The target is an endonuclease from Flavobacterium, possibly a single domain of it.

Target sequence: MFQTVGEHNYFVYILTNKSKSVLYIGFTTNLKDRLHFHQNQEAHSKSFTARYNCFYLIYWEHYTDVQLAIDRETQLKKWSRIKKDDLINKINPDWRFLNEEI

Starting nanobody, numbered sequentially along the chain: QVQLQESGGGLVQAGGSLRLSCAASERISGIYTVGWFRQAPGREREFLAQITWGRGYTYYAESVKDRTTISRDNAKNTVYLEMNNLNADDTGIYFCAAELGMKLGKASYYSYWGQGTQVTVSS

Modelled complex:
């Protein structure tokens, strides 16, 4: 069950496709709604996540300060693939899809 | 909100082991991570280990990973820390903490803190 605390909830998250070949870094104030949006985009959408079927959550962080979340998202987007993989491997080594857990 | 209470501290002989418990006041959501930290006299809080409540994935500080185990018991709403081969440098106040998400290894990431339990290692 997904629970938030207080009024200020900001999420930085990583999605992957089924084969785990591509990663998408995102930011949102409501992670559950955002995952639903990604999964229900039109088939001809030009968004990265629709184009690559990048709907599967594998990592996420929570913040109560919006600037910290934005700074973290920016940092993650600049990382090499290897560095992102290292982060994911530390806490989700099976690269388990977490969508149903939030 | 979640309230945390540590127990299991006290006096331990060098070379011995500790087993600490962190009990939550209510059911912990699977999207939380629980971590253990310690604070030696005159030092800043040091990360030891964390566990995701839902899947039980663990992450350890390098300095203690070879002698430390974090675990959880969902039925008891409790997280445990075991540490072996204690020495005087392990003396300090041990804290558990909880936070939403999966951020790794820093005290500043955690919003909910226990009061701490003292561990003293004698020679």
């Amino acid at each position: 069950m997904f629970q938030t605390v207080g009024e200020h909830n900001y999420f930085v998250y990583i999605l992957t496709n089924k084969s785990k070949s591509v990663l998408y870094i995102g930011f949102t104030t409501n992670l559950k709604d955002r995952l639903h949006f990604h999964q229900n985009q039109e088939a001809h959408s030009k968004s990265f996540t629709a184009r690559y079927n990048c709907f599967y959550l594998i990592y996420w962080e929570h913040y109560t300060d919006v600037q910290l979340a934005i700074d973290r998202e920016t940092q993650l987007k600049k990382w090499s693939r290897i560095k992102k993989d290292d982060l994911i491997n530390k806490i989700n080594p099976d690269w388990r899809f977490l969508n149903e857990e939030i | 909100q979640v309230q945390l209470q540590e127990s299991g501290g006290g006096l331990v002989q060098a070379g011995g082991s500790l087993r600490l418990s962190c009990a939550a006041s209510e059911r912990i959501s699977g999207i939380y991570t629980v971590g253990w930290f310690r604070q030696a006299p005159g030092r800043e809080r040091e990360f030891l280990a964390q566990i995701t409540w839902g899947r039980g994935y663990t992450y350890y500080a390098e300095s203690v990973k070879d002698r430390t185990t974090i675990s959880r018991d969902n039925a008891k709403n409790t997280v445990y820390l075991e540490m072996n081969n204690l020495n005087a440098d392990d003396t300090g106040i041990y804290f558990c903490a909880a936070e939403l998400g999966m951020k790794l290894g820093k005290a500043s990431y955690y919003s909910y803190w226990g009061q701490g339990t003292q561990v003293t290692v004698s020679s």

All structures and binding outcomes here come from computed predictions of the interface, not from measurements.

The first mutant, M102→F in the nanobody's CDR3, is predicted to be damaging. The methionine lies against the target's Y59, W60, I91 and L98, and its backbone hydrogen-bonds to that of W60. With phenylalanine there is no reliable model of the complex, perhaps because a rigid ring cannot follow a surface that suits a flexible chain.

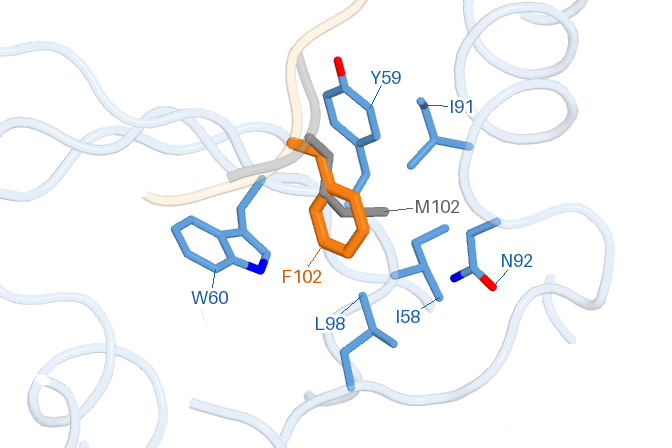
M102→F near the target's Y59, W60, I91 and L98, with the old side chain gray, the new one orange and target residues blue. Each close-up shows one of several predicted models, with close polar atoms joined by dashes; the text goes by what most predictions agree on, which may be fewer bonds.

In the binder's CDR2, T58→F is computed to be unfavorable. The threonine only grazes the target's K90, and the mutant's placement is uncertain. So slight a contact does little to explain the result.

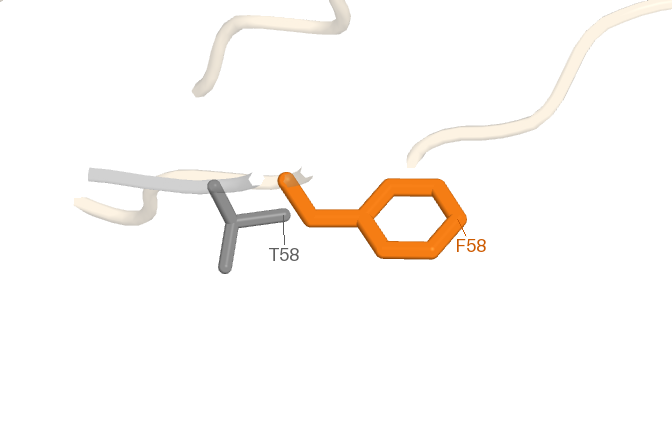
T58→F, with no target residue near enough to draw.

Next door, the binder's Y59→S is predicted to be damaging. This CDR2 tyrosine rests on K90 in a target helix, and an aromatic ring makes a good platform for lysine's long carbon chain. Serine is probably too short to stand in, and no clear binding mode emerges.

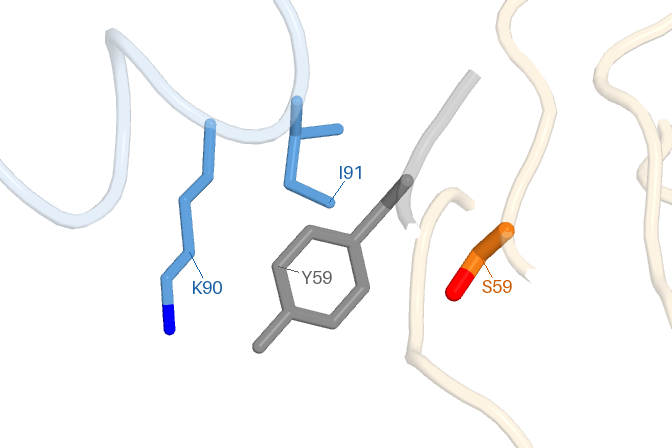
Y59→S beside the target's K90 and I91.

An acid at the same position, Y59→D, is computed to be unfavorable. Aspartate could in principle pair with the target's K90, yet the complex cannot be modelled with confidence. Opposite charge apparently does not make up for the ring.

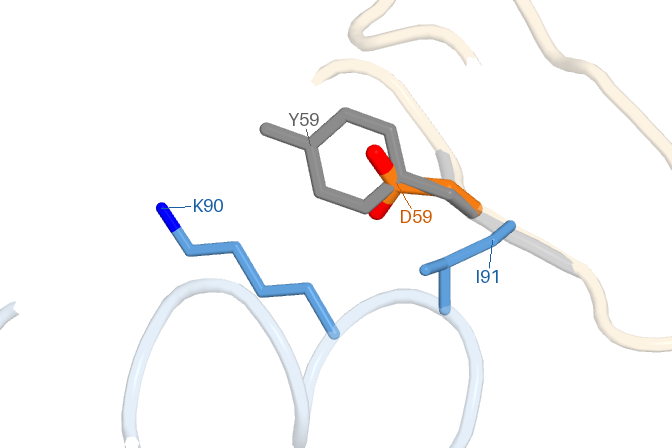
Y59→D laid onto the earlier design's pose, with the target's K90 and I91.

The CDR3 swap G101→L is predicted to be damaging. The binder's glycine just brushes the target's W60, and with leucine the docking becomes doubtful. A side chain here may crowd the target strand or restrict the shape of the loop.

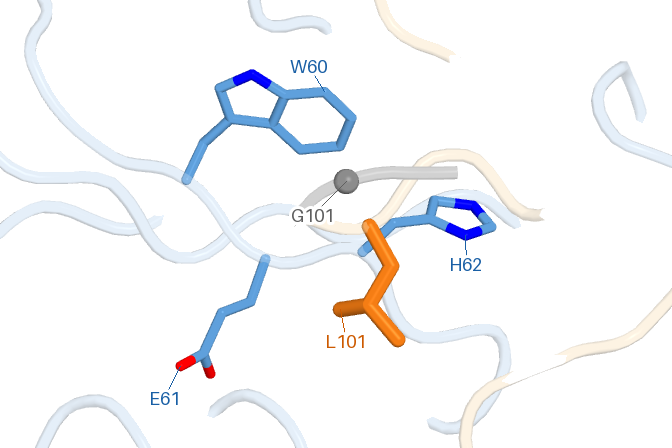
G101→L near the target's W60, E61 and H62.

Back in CDR2, the calculation finds T58→W unfavorable. Threonine's faint touch on the target's K90 gives way to an unresolved complex, as it did with phenylalanine. Large rings might disturb the nanobody's own structure here, but the contacts offer no answer.

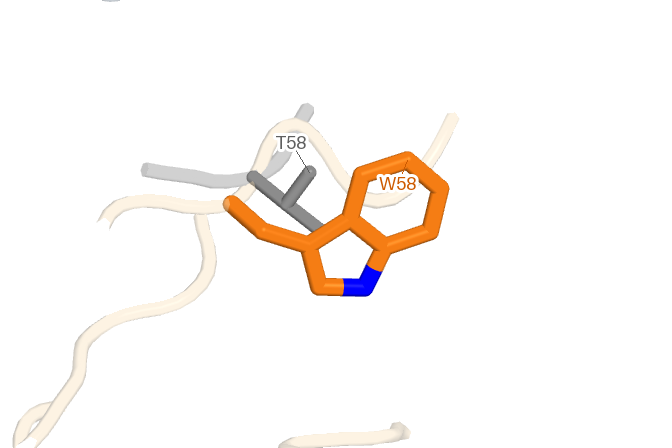
T58→W, with no target residue within drawing range.

M102→Q in the binder is predicted to be damaging. Glutamine has roughly methionine's length and flexibility, but would bring a polar amide among the target's Y59, W60, I91 and L98, and no dependable arrangement is found. Together with the phenylalanine result, this suggests that the site needs a side chain both greasy and pliable.

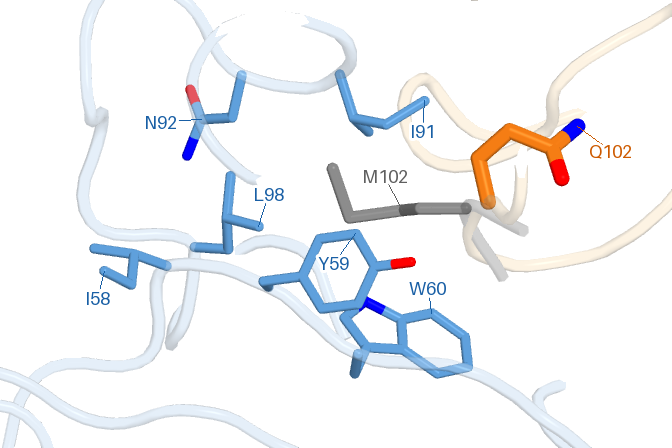
M102→Q amid the target's Y59, W60, I91 and L98.

For the binder's Y59→K, the computed effect is unfavorable. The swap removes the ring lying on the target's K90 and would set one positive charge near another. The mutant has no convincing bound position, though repulsion need not be the cause, since serine and aspartate also fare badly.

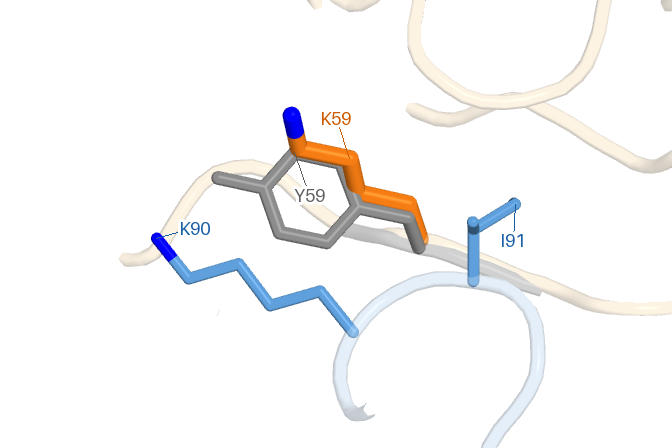
Y59→K overlaid on the earlier design's pose, next to the target's K90 and I91.

The neutral swap Y59→Q is predicted to be damaging too. The binder's tyrosine contact with the target's K90 again gives way to an uncertain complex. Short, long, acidic and basic replacements have now all lost ground, which points to the missing aromatic surface as the common cause.

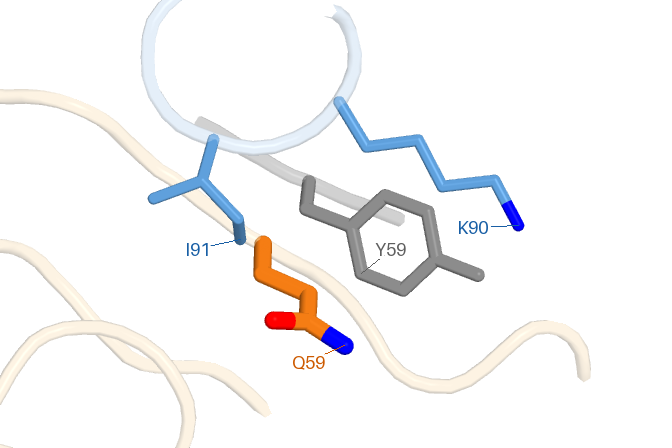
Y59→Q alongside the target's K90 and I91.

In CDR3, G101→Y is computed to be unfavorable. Where glycine lightly touches the target's W60, tyrosine leaves the nanobody without a trustworthy fit. As with leucine, bulk may be hard to house between the binder's L100 and M102, which both press on W60.

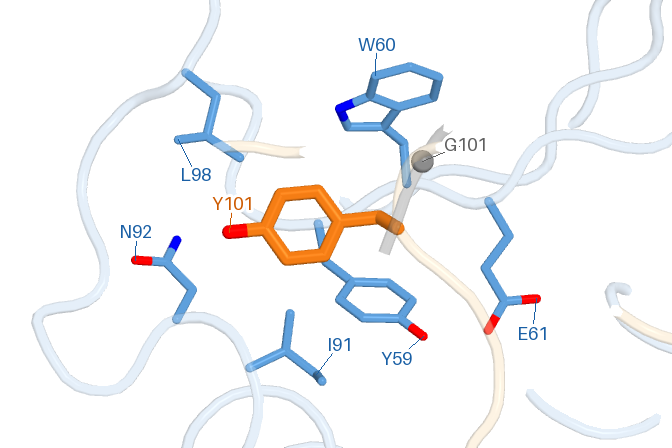
G101→Y near the target's Y59, W60, E61 and I91.

Predictions mark Q50→Y, at the start of the binder's CDR2, as damaging. The glutamine makes only marginal contact with the target's I91. A ring might seem a good partner for isoleucine, but the mutant cannot be placed securely, and the contacts do not reveal why.

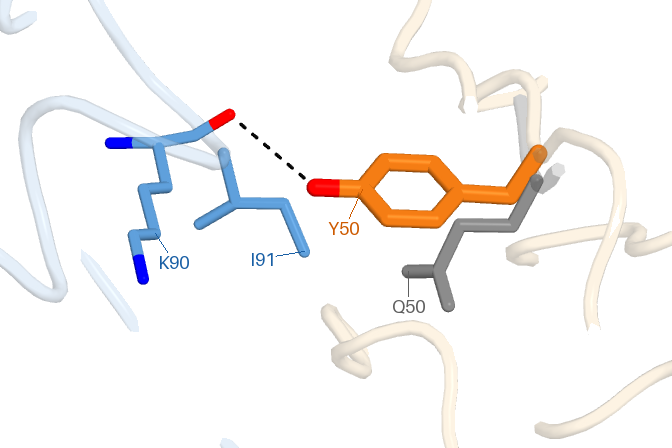
Q50→Y with the target's K90 and I91.

Y57→T, also in CDR2, is computed to be unfavorable. The binder's tyrosine spreads across the target's I91, N92, P93 and D94, and hydrogen-bonds to D94. Threonine keeps a hydroxyl but likely lacks the reach and breadth to cover this stretch, and the modelled complex becomes unreliable.

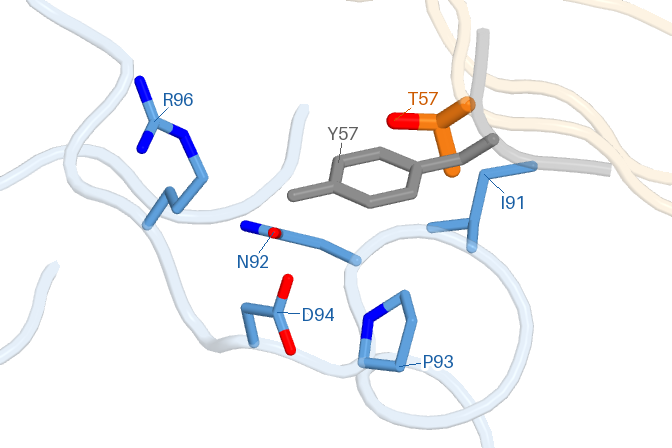
Y57→T facing the target's I91, N92, P93, D94 and R96.

The CDR3 charge reversal K103→E is predicted to be damaging. The binder's lysine lies along the target's E61 and Y63 and makes a hydrogen bond to the backbone of H62. Glutamate would put an acid beside E61, a plausible reason why no well-defined complex results.

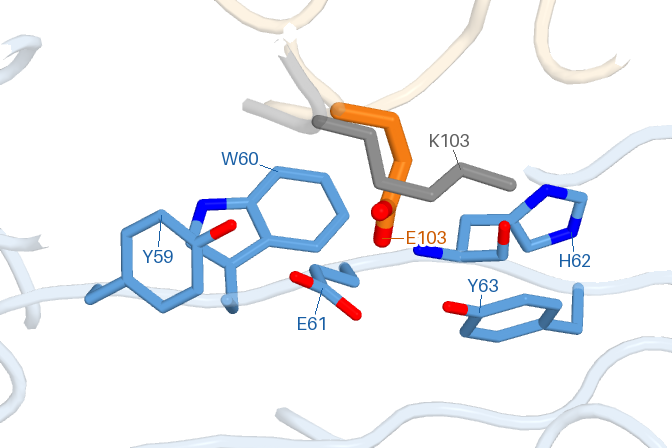
K103→E placed on the earlier design's pose, by the target's E61, H62 and Y63.

In the nanobody's CDR1, I31→G is predicted to be strongly advantageous. Isoleucine sits against the target's Q3, W60 and I102, whereas glycine merely skims F2, W60 and E101. Elsewhere, the binder's Y57 loses both its contact and its hydrogen bond with the target's D94.

Lost contacts do not account for a large gain. One possibility is that the branched side chain was wedged against the two ends of the target chain, and that removing it, or freeing the loop's backbone, lets the nanobody seat better. This mutant becomes the working design.

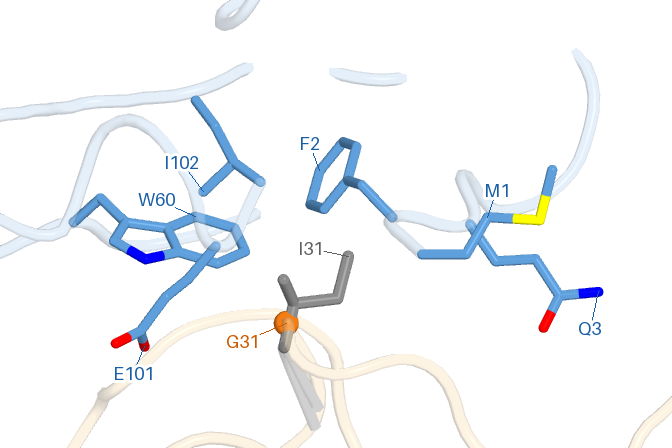
I31→G near the target's F2, Q3, W60, E101 and I102.

Added to that design, Y57→F is computed to be favorable. By now the binder's tyrosine rests on the target's I91, N92 and R96, with a hydrogen bond to N92. Phenylalanine gives up the bond, keeps those neighbors and also reaches L98. Read alongside the earlier threonine mutant, this suggests that the ring matters more than the hydroxyl, and that a nonpolar ring better suits I91 and L98. The swap joins I31→G in the working design.

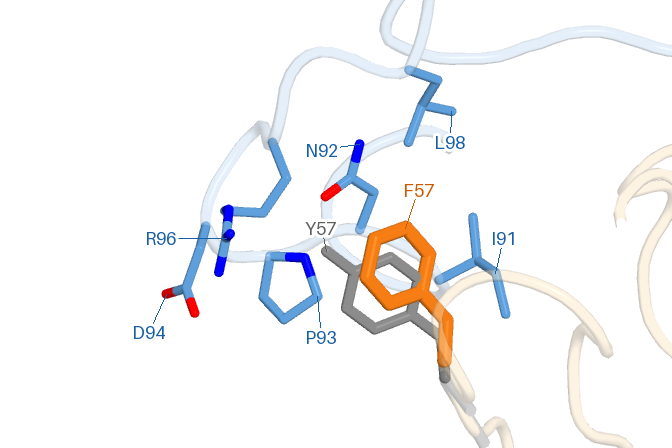
Y57→F among the target's I91, N92, R96 and L98.

On this background, the binder's K103→G is predicted to be severely damaging. Lysine's contacts with the target's E61 and Y63 disappear, along with its hydrogen bond to the H62 backbone, and glycine only grazes the target's Y59 and I91.

The effects spread. The binder's T52 leaves the target's I91, its L104 leaves K90, and its R55 loses a hydrogen bond to the backbone of F97. A new contact between the binder's Y109 and the target's Y63 does not compensate. Since glutamate was also unfavorable, the lysine seems to anchor CDR3 on the target strand, and the working design keeps it.

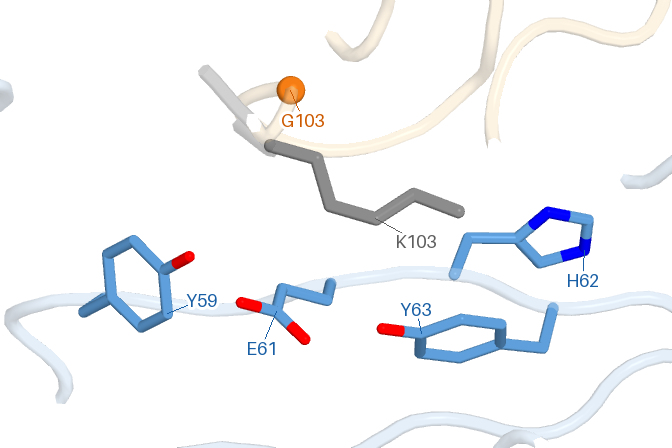
K103→G beside the target's Y59, E61, H62 and Y63.

The best design overall is I31→G/Y57→F, with a confidently modelled interface and predicted binding far better than that of the starting nanobody.

Final sequence: QVQLQESGGGLVQAGGSLRLSCAASERISGGYTVGWFRQAPGREREFLAQITWGRGFTYYAESVKDRTTISRDNAKNTVYLEMNNLNADDTGIYFCAAELGMKLGKASYYSYWGQGTQVTVSS

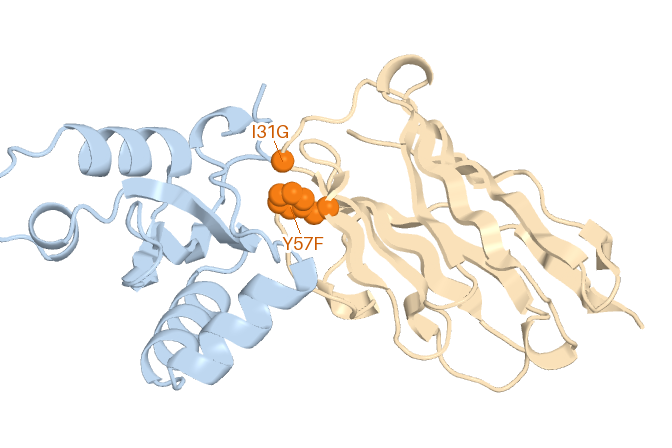
The whole final complex, with the target pale blue, the binder pale orange and the changed positions as orange spheres.

Against this target, the predictions favor a CDR3 that runs along the strand from Y59 to Y63. The binder's position 102 wants a flexible, nonpolar methionine against the target's W60, I91 and L98, with a backbone hydrogen bond to W60. Position 103 wants lysine beside the target's E61 and Y63, and position 101 does best as glycine. The binder's E99, L100 and L104 add contacts with H62, W60 and the K90–I91 helix respectively, though none was varied.

In CDR2, the models favor aromatic rings: phenylalanine at 57 over the target's I91, N92, R96 and L98, and tyrosine at 59 on K90. The binder's R55, also untested, forms a salt bridge with the target's E101. In CDR1, glycine at 31 is much preferred to isoleucine.

The predictions argue against giving up either CDR2 ring, putting phenylalanine or glutamine at 102, and removing or reversing the charge at 103. They also discourage bulky side chains at the binder's positions 50, 58 and 101, where a light touch on the target does not appear to mean spare room.